The target is a Fido domain-containing protein from an unclassified Methanoregula, and the sequence used may be one domain of it. The site is a mostly helical surface near its C-terminus, and the binder is an antibody Fv. Every structure and outcome described here is computed, and none comes from measurement.

Target sequence: MKNLTVEQVEAVHRRLIEEAHGDTRVVSEANLLQMVFRANMTENGVLRASLVFWSLCAFPAFREGNERIALAMAEQVLADNGYCITGDRSALLVLARRIREYSAEPEDIDQWMIDNTRIVFER

Starting design: VH: EVKLVESGGGLVQPGGSLTLSCATSGFDFSLKAMYWVRQTPEKRLEWVAYIKLRSGRSYYSDAVKGRFTISRDNAKNTLFLQMSRLKSEDTAVYYCAREINFPLDYWGQGTSVTVSS VL: DVVMTQTPLSLPVSLGDQASISCRSSQSDLYDDASLFLHWYLQKPGQSPKLLIYKASDRASGVPDRFSGSGSGTDFTLKISRVEAEDLGVYFCSQGLQTPSITFGGGTKLEIK

The prefixes H: and L: mark the antibody's heavy and light chains, each numbered sequentially, and unprefixed residues belong to the target. Each mutant is built on, and compared with, the reference, meaning the best design so far.

The first mutant carries L:L97Y in CDR-L3, where the leucine hydrogen-bonds to target R98 through a backbone contact. The substitution is computed to be favorable, and the mutant becomes the reference. Tyrosine keeps that bond and adds one to target R97, so a longer side chain with a polar tip may suit this spot.

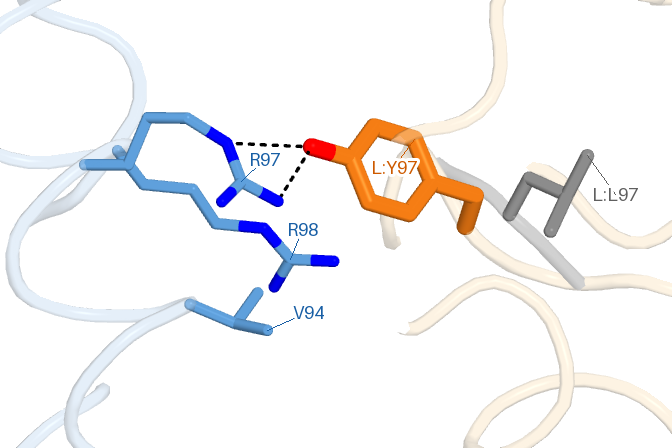
L:L97Y is shown near target V94, R97 and R98, with the old side chain gray, the new one orange and target residues blue. Only one of the repeated predictions is pictured each time, with dashes for its possible hydrogen bonds; the text counts only contacts that most of the models share.

In CDR-H2, H:K52R replaces a lysine that forms salt bridges with target E105 and D108. This is predicted to be strongly deleterious, and the reference stands. The complex can no longer be modelled with confidence. Since the charge is preserved, the broader guanidinium group may fit poorly between the carboxylates.

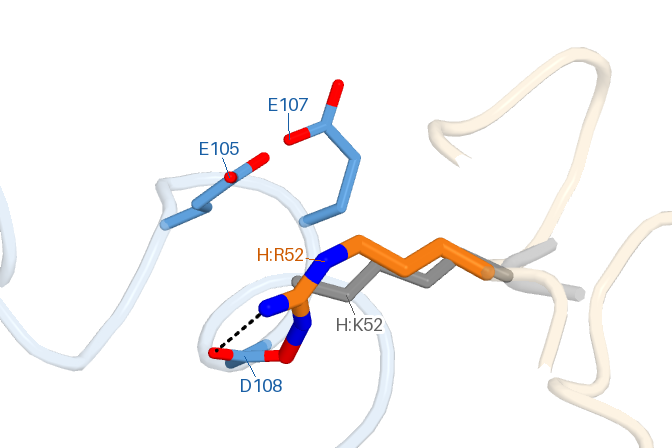
H:K52R is shown with target E105, E107 and D108.

H:R57E reverses the charge of a residue in the same loop that lies against target E105 and pairs with it. The mutant is far inferior by the score and is dropped. No reliable binding mode emerges, probably because an attraction has become a repulsion.

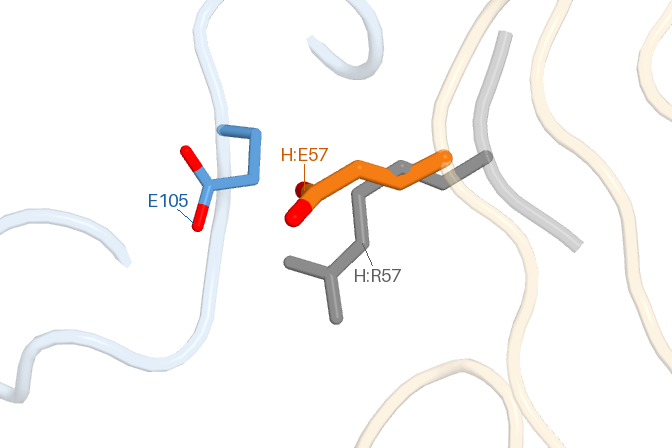
H:R57E is shown beside target E105.

The CDR-L1 substitution L:L36I exchanges a leucine resting on target A91 for its isomer. It is predicted to weaken binding, so leucine stays. The mutant's placement is uncertain. Isoleucine branches closer to the backbone, which could spoil a snug fit against the helix.

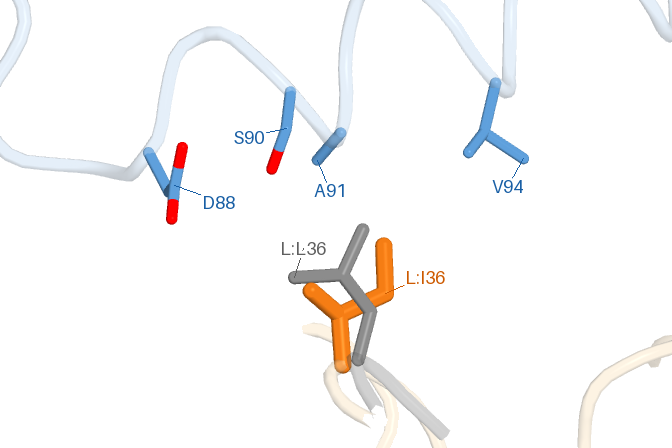
L:L36I is shown with target D88, S90, A91 and V94.

The next mutant combines H:I100F with L:Q98K. The isoleucine, in CDR-H3, sits against target D115, while the glutamine, in CDR-L3, only grazes target R98. Together they are predicted to be beneficial, and both enter the reference. Each new residue makes much the same contact as its predecessor, but H:F102 now packs against target W112. The larger ring may help seat CDR-H3, although the gain cannot be assigned to either substitution alone.

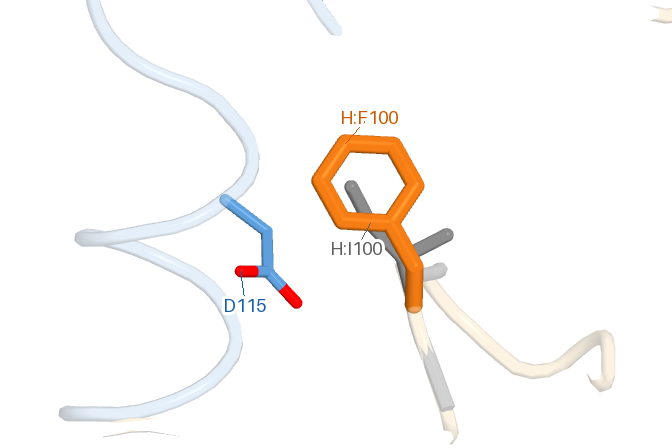
H:I100F is shown against target D115.

H:F100S then replaces that ring, which covers target D115, with a small polar group. The change is computed to be highly unfavorable, and phenylalanine is retained. With serine, the model finds no dependable arrangement of the complex. The position seems to need bulk, even though its partner is charged.

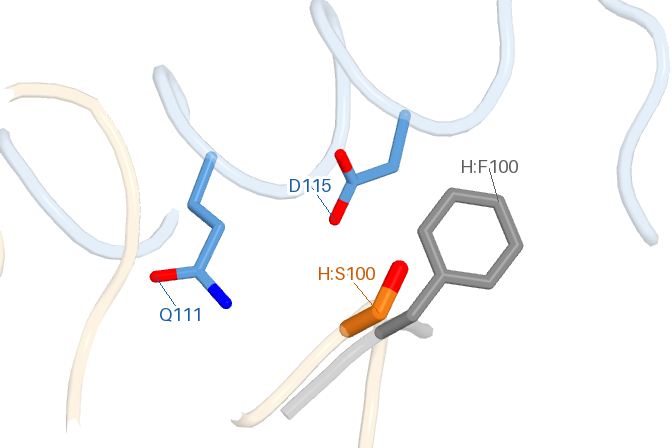
H:F100S is shown with target Q111 and D115.

The adjacent asparagine, which hydrogen-bonds to target N116, is changed in H:N101W. Predicted binding weakens sharply, and the mutant is discarded. Its contacts cannot be assigned with confidence. A plausible explanation is that the indole is too large for the space and cannot reproduce the amide's hydrogen bond.

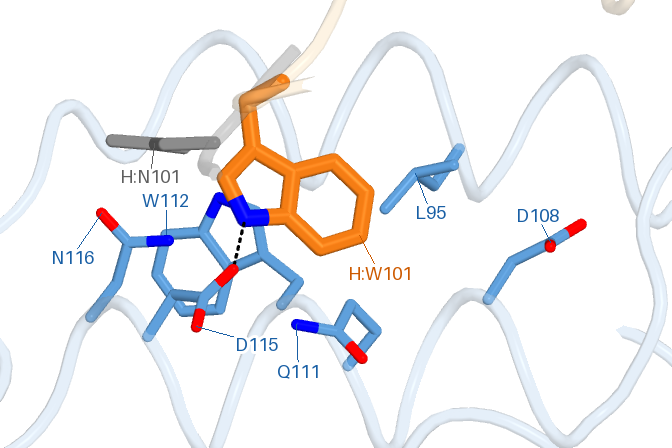
H:N101W is shown among target L95, Q111, W112, D115 and N116.

Back in CDR-L1, L:D33V replaces an aspartate that touches target V94 and forms a salt bridge with target R97. This mutant is inferior by the score and is not kept. Valine still meets V94, but the salt bridge disappears, as do the contacts of L:Y31 and L:Y97 with R97. The aspartate may hold the arginine where both tyrosines can reach it.

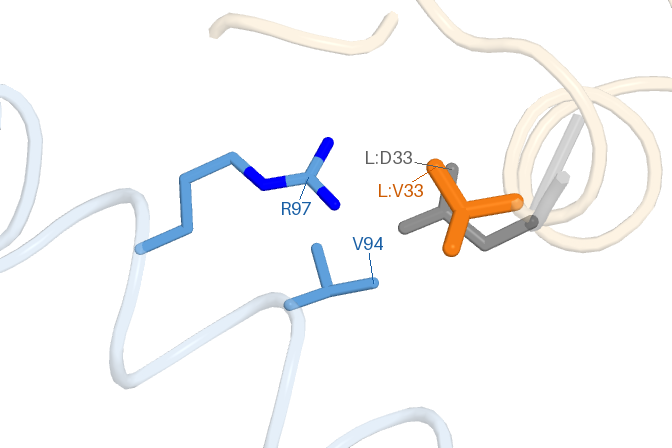
L:D33V is shown with target V94 and R97.

H:Y59S and H:F100Y are made together. The original CDR-H2 tyrosine hydrogen-bonds to target E105, and the phenylalanine lies on target D115. The pair is predicted to be neutral, leaving the reference unchanged. Serine makes no lasting contact with the target, while the new tyrosine keeps the packing on D115 and adds a hydrogen bond to its backbone. Either both substitutions matter little or their effects cancel.

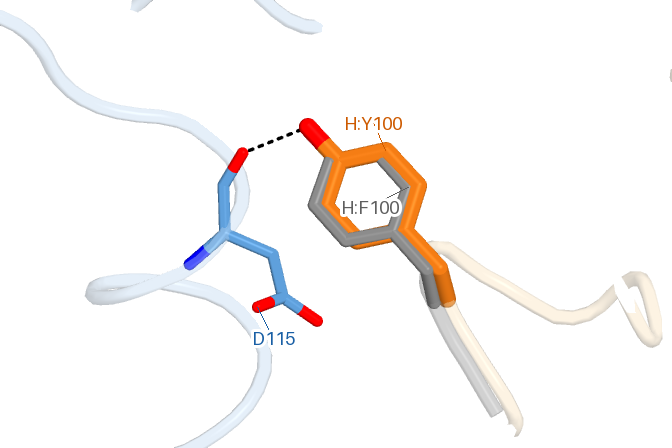
H:F100Y is shown beside target D115.

H:N101F puts a purely nonpolar ring in place of the asparagine bonded to target N116. The prediction is strongly deleterious, so asparagine remains. As with tryptophan, no convincing complex is obtained. The two aromatic substitutions suggest that this position needs a compact polar group, though they do not separate size from hydrogen bonding.

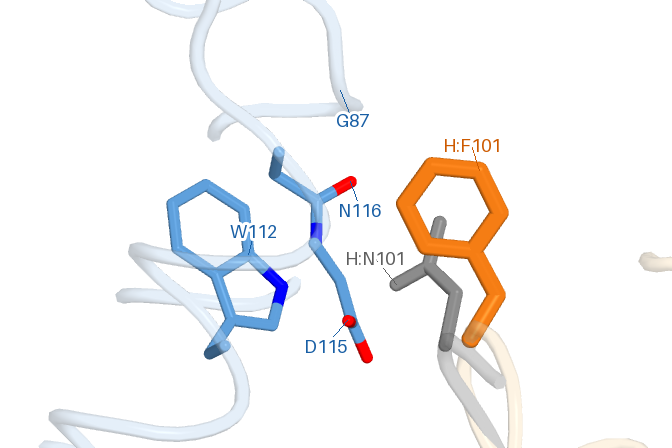
H:N101F is laid onto the earlier design's pose, near target G87, W112, D115 and N116.

H:Y59H alters only the tyrosine that hydrogen-bonds to target E105. The mutant is about equal by the score, and the reference stays. Histidine has no persistent contact with the target, so the bond appears dispensable, perhaps because H:K52 and H:R57 already engage E105. This agrees with the neutral result of the mutant containing H:Y59S.

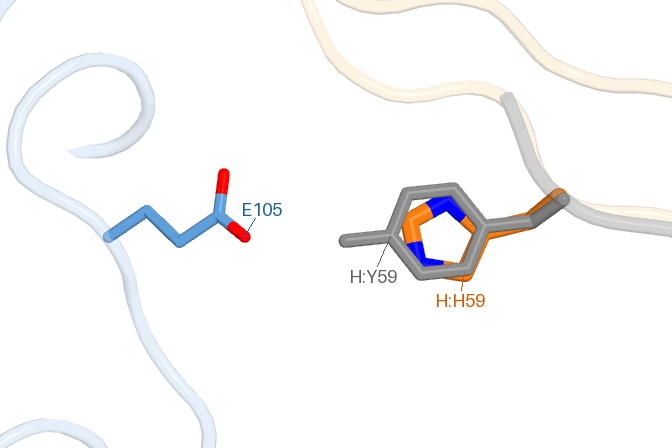
H:Y59H is shown near target E105.

Another double mutant pairs H:F102V with L:L36Y. The CDR-H3 phenylalanine contacts target A91 and W112, and the light-chain leucine also contacts A91. The combination is computed to be very unfavorable and is set aside. The model cannot place this antibody reliably. Shrinking one side chain while enlarging the other probably disrupts their shared hydrophobic packing, but either could be responsible.

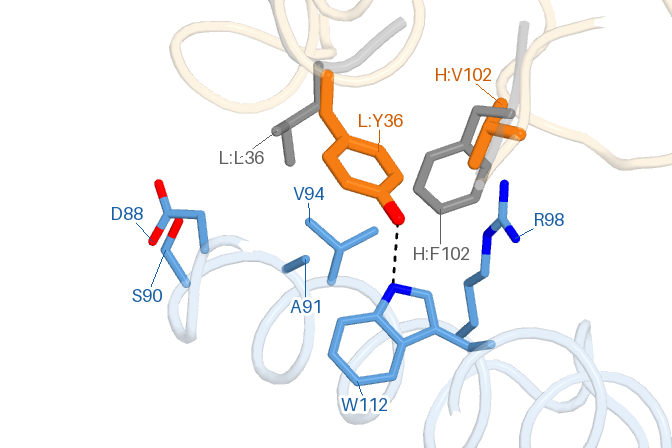
H:F102V and L:L36Y are shown with target D88, S90, A91, V94, R98 and W112.

H:P103R replaces a CDR-H3 proline that has no stable contact with the target. The substitution is predicted to strengthen binding greatly and is carried into the reference. Arginine makes no stable contact either, but L:K55 in CDR-L2 gains a salt bridge to target D88. The effect is presumably indirect: removing proline may relax the loop or shift the pairing of the two chains. The contacts alone do not establish the cause.

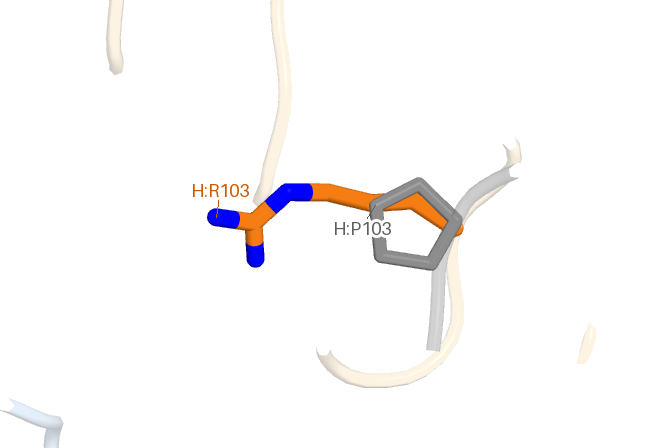
H:P103R is shown with no target residue close enough to be drawn.

L:Y97R replaces the tyrosine that hydrogen-bonds to target R97 and makes the backbone contact with target R98. The effect is predicted to be neutral, and tyrosine is kept. The backbone bond survives, while the bond to R97 and the packing of H:F102 on target W112 are lost. Why these losses cost so little is unclear, but the earlier gain over leucine may owe more to side-chain size or polarity than to one hydrogen bond.

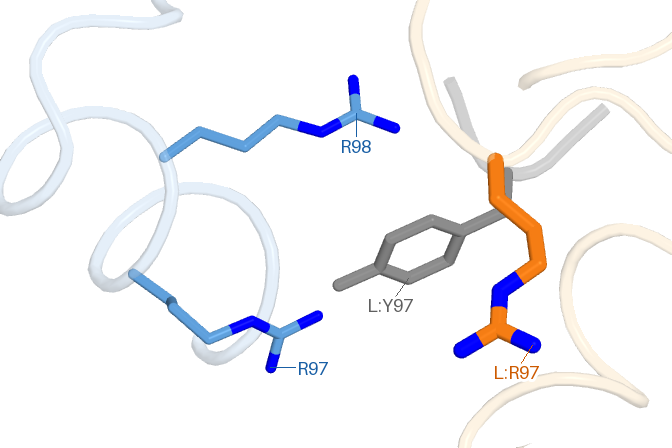
L:Y97R is shown with target R97 and R98.

The best design overall is therefore the reference containing L:L97Y, L:Q98K, H:I100F and H:P103R. It is far superior to the starting design by the score, and its interface is predicted with confidence.

Final design: VH: EVKLVESGGGLVQPGGSLTLSCATSGFDFSLKAMYWVRQTPEKRLEWVAYIKLRSGRSYYSDAVKGRFTISRDNAKNTLFLQMSRLKSEDTAVYYCAREFNFRLDYWGQGTSVTVSS VL: DVVMTQTPLSLPVSLGDQASISCRSSQSDLYDDASLFLHWYLQKPGQSPKLLIYKASDRASGVPDRFSGSGSGTDFTLKISRVEAEDLGVYFCSQGYKTPSITFGGGTKLEIK

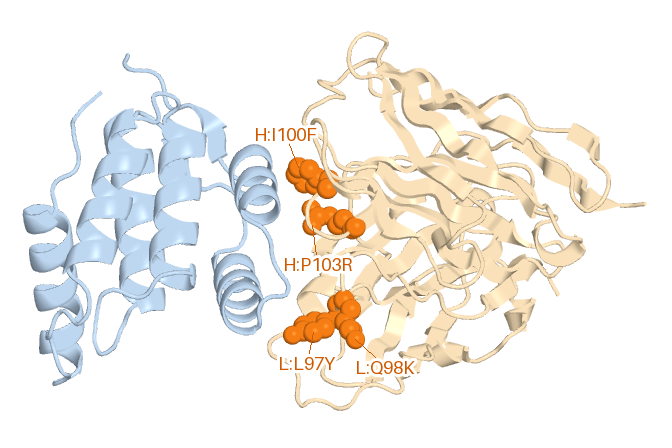
The final complex is shown with the target pale blue, the binder pale orange and the side chains that differ from the start as orange spheres.

Against this target, the predictions favor positive charge facing the acidic stretch from E105 to D110, with lysine at H:52 and arginine at H:57. H:R54 adds salt bridges there, as H:K32 does at target D115, though neither is varied. In CDR-H3, they favor a bulky residue such as phenylalanine at H:100, asparagine at H:101 for target N116, and arginine over proline at H:103. Target A91, V94 and W112 are met by the hydrophobic L:L36, L:F37 and H:F102. Near target R97, the preference is for aspartate at L:33 and a long, polar-tipped residue at L:97, either tyrosine or arginine. H:59 appears tolerant.

The predictions argue against an acid at H:57, a small residue at H:100, large aromatics at H:101, valine at L:33, and H:F102V combined with L:L36Y. They also disfavor the seemingly conservative H:K52R and L:L36I, which suggests that shape matters at these positions as well as charge or hydrophobicity.